Side-chain changes in a minibinder against EspC

The target was EspC from Nonomuraea, annotated as an excreted virulence factor of a type VII (ESX) system. The sequence used may represent one domain of the protein.

Target sequence: MTSKHQLLRQAAEKESLASTFTRYARRLTGALDGVPARPQECEAFWTGPAAERFAERAAVLRRELAELEDSCLATAESLRRRARRLREDAAAAGDRHTDMT

Starting binder, a 74-residue pair of helices: MTYLEMFQAGIEEAERFMEEDKATVAEVKRLAALSSLSEEYKADVEKVLRDMAKMYNMVKEWREMLVAAKKALQ

This is the structural model for those sequences.
Amino acid sequence: MTSKHQLLRQAAEKESLASTFTRYARRLTGALDGVPARPQECEAFWTGPAAERFAERAAVLRRELAELEDSCLATAESLRRRARRLREDAAAAGDRHTDMT
Amino acid sequence: MTYLEMFQAGIEEAERFMEEDKATVAEVKRLAALSSLSEEYKADVEKVLRDMAKMYNMVKEWREMLVAAKKALQ
């Protein structure tokens, strides 16, 4: 039978992982935003096949990174939800011991 | 800020992210080594590590693209 202390430790582990991952995912926000990479932005200072390849690949990376960031934040939220359930279970376990008096 | 300065700032941000990624991967692995052995938690850690590896490789490619672009503009 999982003890109250084990449930609280498992919750803290999930919370720590979620926090670490949220910080990590959010460090990507704006990594690409400050660089002019859209075709119409690049045309102001850079033209030709190399500029076109840059703009095309940048658009792909921006889209994929945004999708991955969203997925990572959803994973972190799932971990926090599961940690909440573990803390509720730990509280219920403590209540059962108290109720014996 | 000039376009070259913007590309240089982007390169430095990507490098900072890649360096911080190493420390974060080590932290995730440490958390996994200390945890209970539930299959659910192992799956959580594996997904986090896979997503971090994808992010690292995408930022690495972004850095390489910026370096090449900056060189082409000089």

The site ran along the target's helices. Its middle was largely hydrophobic, lined by L17, F21, Y24, L28, L61, L65 and L68, with R27 alongside. At one end, F45 and F54 joined the loop residues V35, P36 and W46 in a nonpolar patch; at the other lay the charged E13, K14 and R82.

All structures and binding outcomes here came from computation, not measurement. Each trial changed binder residues in the best design so far and was compared with it, and changes were carried forward only when predicted affinity rose.

1. Y3F left predicted affinity about the same. Without its hydroxyl, this ring near the start of the first helix stayed against target F45 and traded P36 for W46, apparently an even exchange of nonpolar partners.

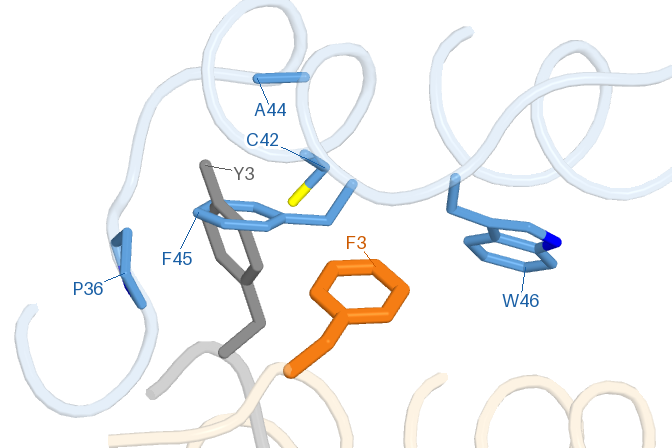
Y3F beside target P36, F45 and W46, with the old side chain gray, the new one orange and target residues blue. Only one of the repeated predictions is pictured each time, with dashes for its possible hydrogen bonds; some don't hold up in repeat predictions, and the text doesn't count them.

2. F7I raised predicted affinity and was kept. The phenylalanine had lain against target V35, P36, F45 and F54, whereas isoleucine only grazed V35. Binder Y3, however, gained contacts with target V35 and W46 and a hydrogen bond to the P36 backbone. The smaller residue may have let its neighbour settle more favorably.

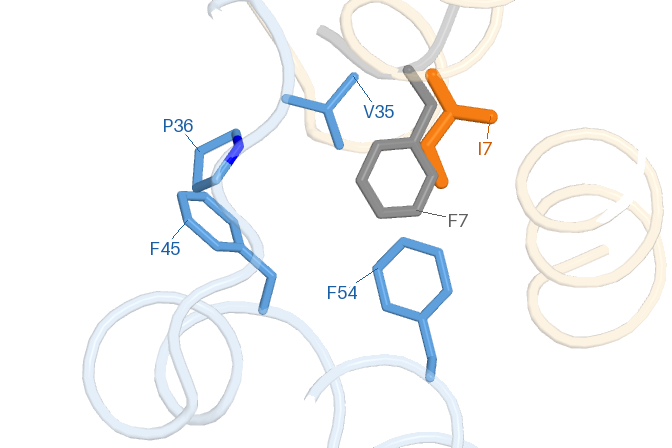
F7I with target V35, P36, F45 and F54.

3. With D51N, in the second helix, predicted affinity held steady. The neutral amide retained the contact with target L68 and formed a hydrogen bond to S71, but binder K47 lost its own bond to that serine, perhaps cancelling any benefit.

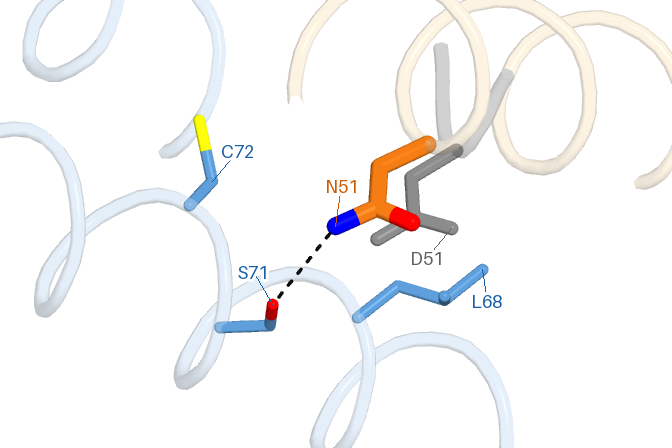
D51N near target L68, S71 and C72.

4. Predicted affinity rose with M55A+M58I, and both changes were carried forward. Midway along the second helix, M55 had rested on target Y24, L28, L65 and L68, a surface that alanine scarcely reached. I58 preserved the contacts with target L61, E64 and L65, while binder E40 regained a salt bridge to target K14. Replacing flexible methionines may have lowered the cost of ordering the interface, but neither change was tested alone.

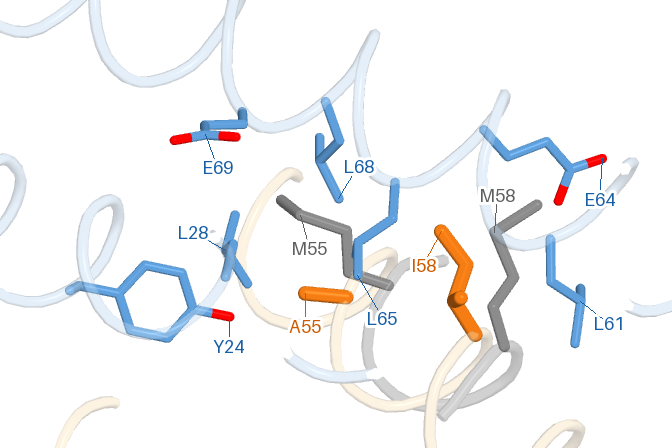
M55A+M58I among target Y24, L28, L61, E64, L65 and L68.

5. A55F+A72V made little difference to predicted affinity. Phenylalanine filled the space beside target Y24, L28, A31, L65 and L68, and valine met W46 more fully than alanine had. Binder F17 and I58 lost target L28 and L65, respectively, so the added bulk may merely have redistributed the packing.

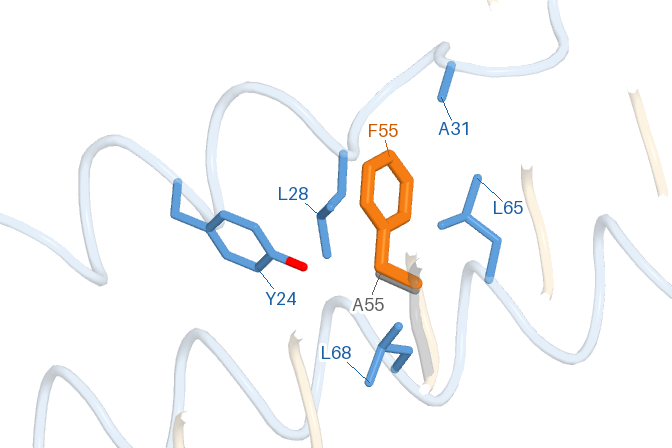
A55F with target Y24, L28, A31, L65 and L68.

6. After I58A, predicted affinity was essentially unchanged. Alanine kept target L65 but gave up L61 and E64, suggesting that a large side chain was dispensable at this position.

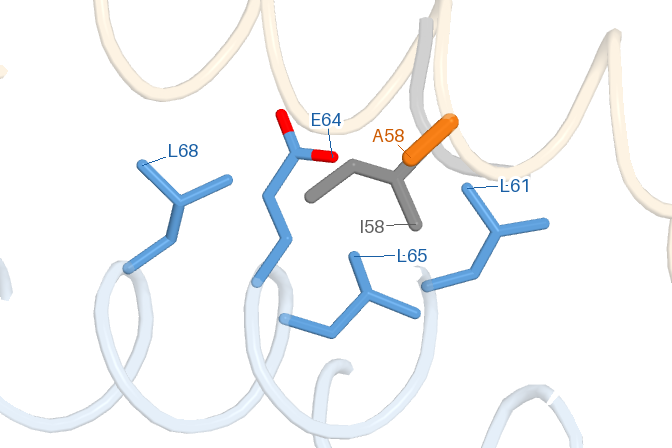
I58A beside target L61, E64, L65 and L68.

7. L73F kept predicted affinity level. Near the binder's C terminus, leucine and phenylalanine both leaned on target W46, and an aromatic partner seemed to offer that tryptophan no more than an aliphatic one.

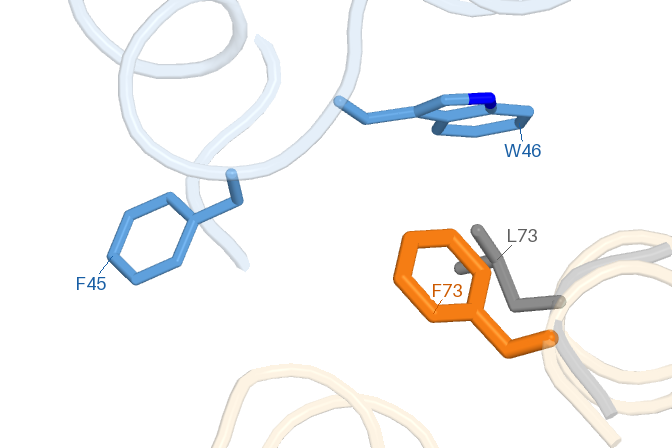
L73F next to target F45 and W46.

8. Predicted affinity barely moved with V48F. Valine had touched target L17 and F21; the larger ring kept F21 and reached Y24 and C72 in place of L17. Binder S36 lost its hydrogen bonding to target E13, which may have offset the wider reach.

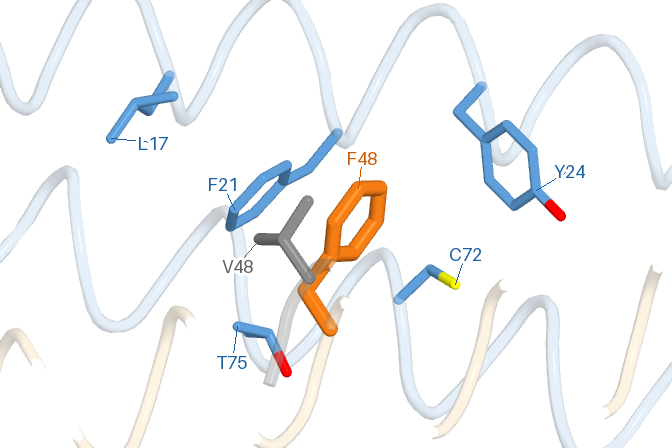
V48F among target L17, F21, Y24, C72 and T75.

9. Y3L+Y41D produced no clear shift in predicted affinity. Leucine retained only target F45, losing V35, W46 and P36 along with the backbone hydrogen bond. At the opposite end, position 41 left target E13 and L17 as its new carboxylate formed salt bridges with K14 and R82. A loss and a gain may have balanced, or both may have mattered little.

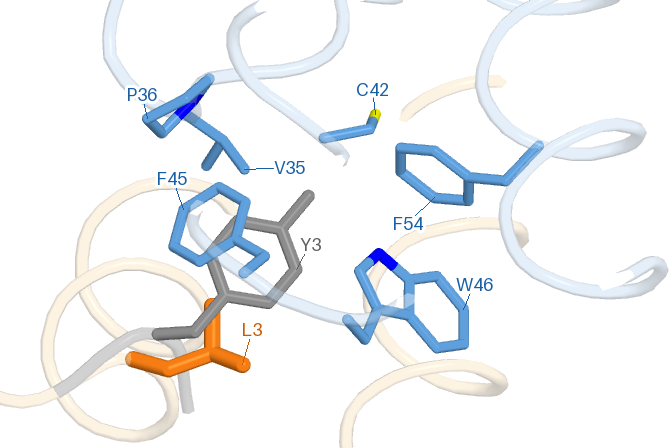
Y3L with target V35, P36, F45 and W46.

10. A69V left predicted affinity much as it was. Both residues sat against target W46 and F54, so the extra methyl groups appeared to fit without finding new partners.

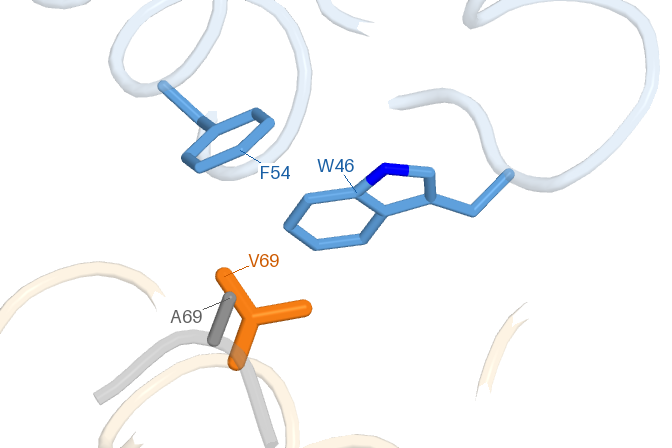
A69V beside target W46 and F54.

11. For E20D+L73I, predicted affinity stayed about level. The shorter acid still formed a salt bridge with target R27, and isoleucine took over leucine's contact with W46. Each change preserved the chemistry of its position, which probably explained the tolerance.

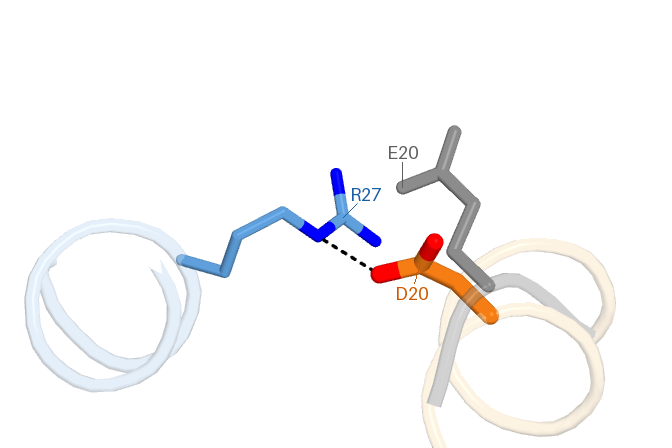
E20D near target R27.

12. E13D+L66M had no appreciable effect on predicted affinity. Binder E13 had only brushed target A31, and aspartate found no lasting partner. Methionine met target V35 and F54 more lightly than leucine had, suggesting some latitude in the packing there.

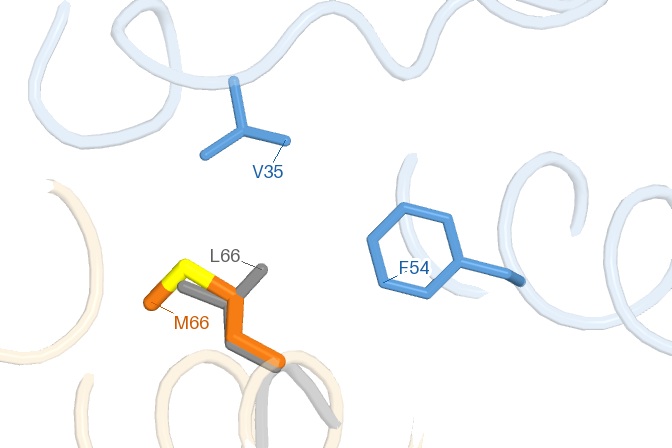
L66M with target V35 and F54.

13. Predicted affinity fell with M52F+W62A. The broad indole of W62 had spanned target L32, V35, A37, F54, A58 and L61, while alanine made only glancing contact with L32 and L61. F52 kept the interactions with target Y24 and added F21. The emptied hydrophobic space at position 62 was the likelier cause, although the pairing left this unproven.

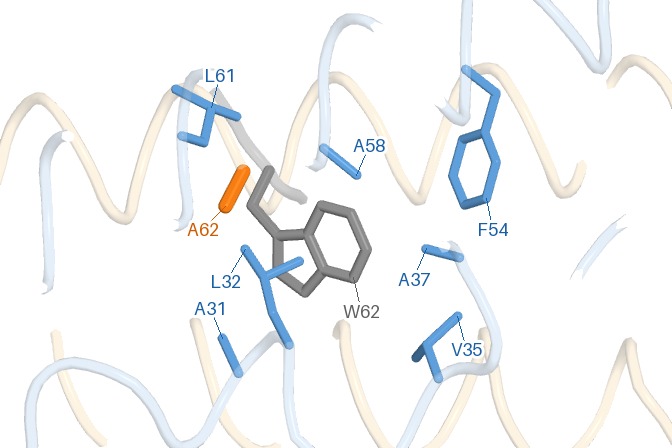
W62A among target L32, V35, A37, F54, A58 and L61.

14. Y3K+E61H lowered predicted affinity. Lysine stayed by target F45 and bonded to the A44 backbone, but abandoned tyrosine's contacts with V35, P36 and W46. Histidine touched target L61, as glutamate had. A charge probably suited the nonpolar patch poorly, though removing the binder's acid near target R57 may also have contributed.

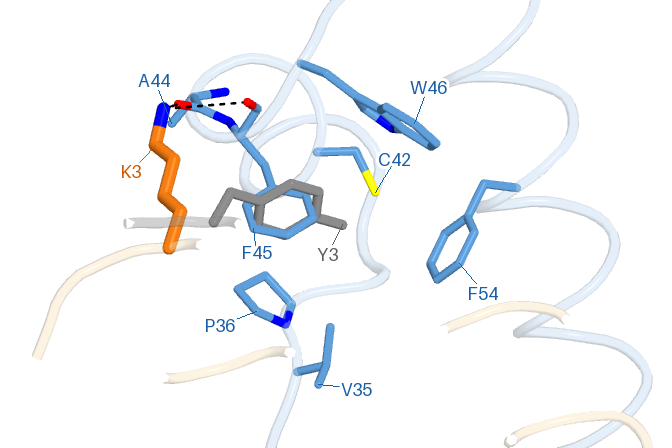
Y3K beside target V35, P36, A44, F45 and W46.

15. With K47R+L73E, predicted affinity fell sharply. Arginine exchanged lysine's hydrogen bond to target S71 for contact with T75. Glutamate lost leucine's hold on target W46 and found no stable replacement, while binder Y3 shifted from target V35, P36 and F45 toward R38, P39 and C42. A carboxylate beside the aromatic patch may have unsettled that whole end, but its effect was not separated from that of K47R.

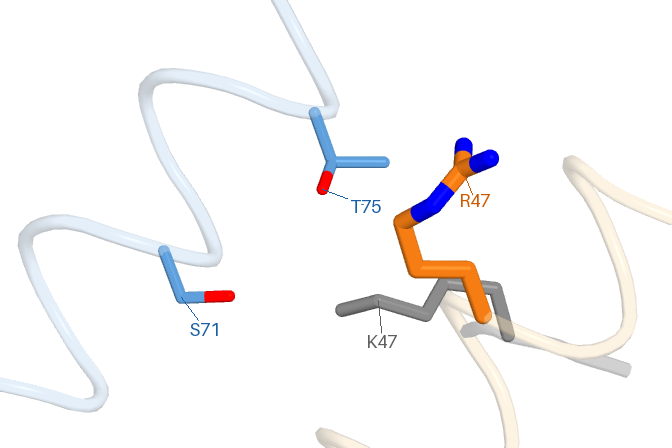
K47R near target S71 and T75.

16. Y41D+M52I brought a rise in predicted affinity, and the pair was retained. Where tyrosine had lain against target E13 and L17, aspartate touched L79 and formed salt bridges with K14 and R82. I52 remained against target Y24 without the earlier backbone hydrogen bond. Charge complementarity was a plausible reason, perhaps masked by Y3L in trial 9, yet M52I could also have been responsible.

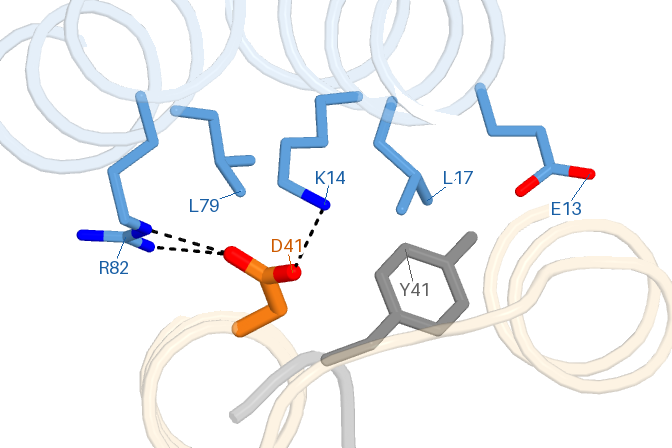
Y41D with target E13, K14, L17, L79 and R82.

17. Predicted affinity was little altered by S35H+D51H. In the binder's loop, H35 touched target E13 as serine had. H51 kept aspartate's contacts with target L68 and C72 and its hydrogen bond to S71. As with D51N, a negative charge seemed unnecessary here.

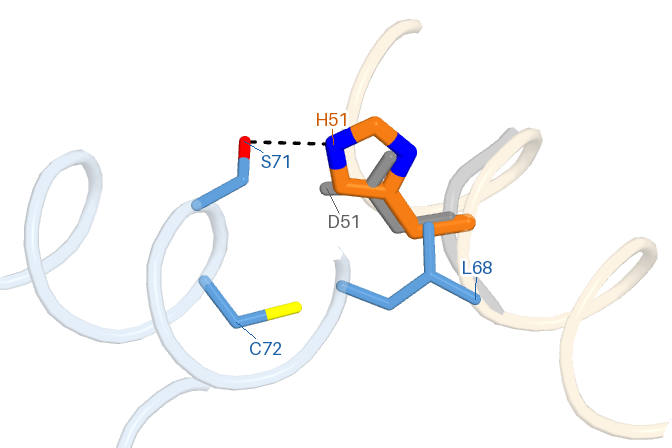
D51H beside target L68, S71 and C72.

18. M65V gave about the same predicted affinity. The shorter, branched side chain lost target A58 but still covered F54 and R57, which apparently sufficed.

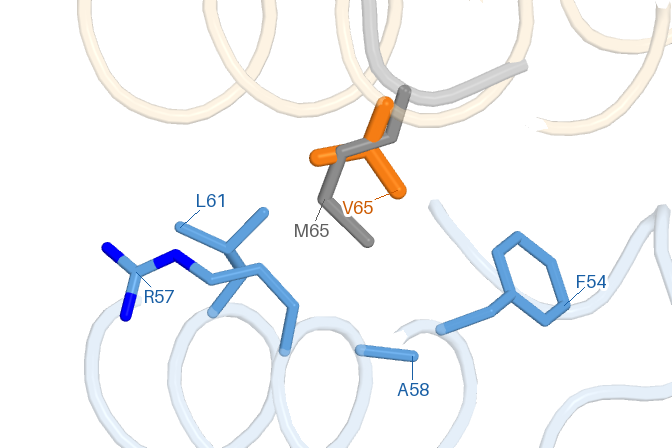
M65V with target F54, R57, A58 and L61.

The best design overall came from trial 16 and carried F7I+Y41D+M52I+M55A+M58I. Its predicted affinity was far above that of the start, and its interface was modelled with confidence.

Final sequence: MTYLEMIQAGIEEAERFMEEDKATVAEVKRLAALSSLSEEDKADVEKVLRDIAKAYNIVKEWREMLVAAKKALQ

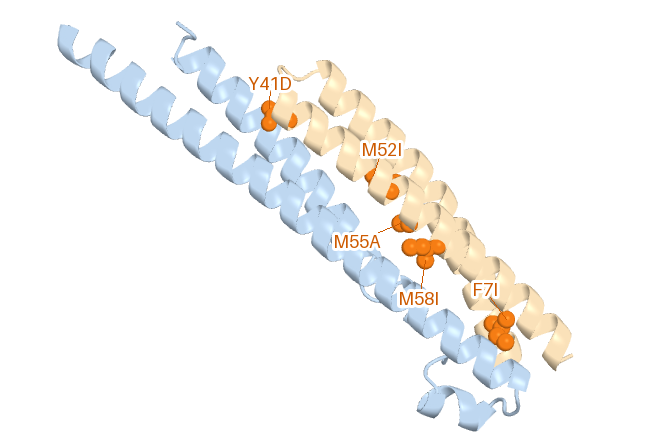
The final complex, with the target pale blue, the binder pale orange and side chains that differ from the start as orange spheres.

The predictions favored a binder that covered the target's aromatic end with nonpolar side chains: tryptophan at 62, an aromatic ring at 3, and leucine, isoleucine or phenylalanine at 73. At the charged end, the favored design set the acids E40, D41 and D44 against target R82, with D41 also reaching K14. Between the ends, it placed an acid at 20 opposite target R27, hydrophobic residues at 48 and 52 against F21 and Y24, and a hydrogen-bonding group at 51 beside S71.

Extra bulk brought no predicted advantage at binder positions 48, 55, 69 or 72. Isoleucine was preferred to phenylalanine at 7, and the A55 and I58 pair to two methionines. The changes to avoid, on the evidence of paired trials only, were stripping the large ring from position 62 and placing charge at 3 or 73, beside the target's F45 and W46.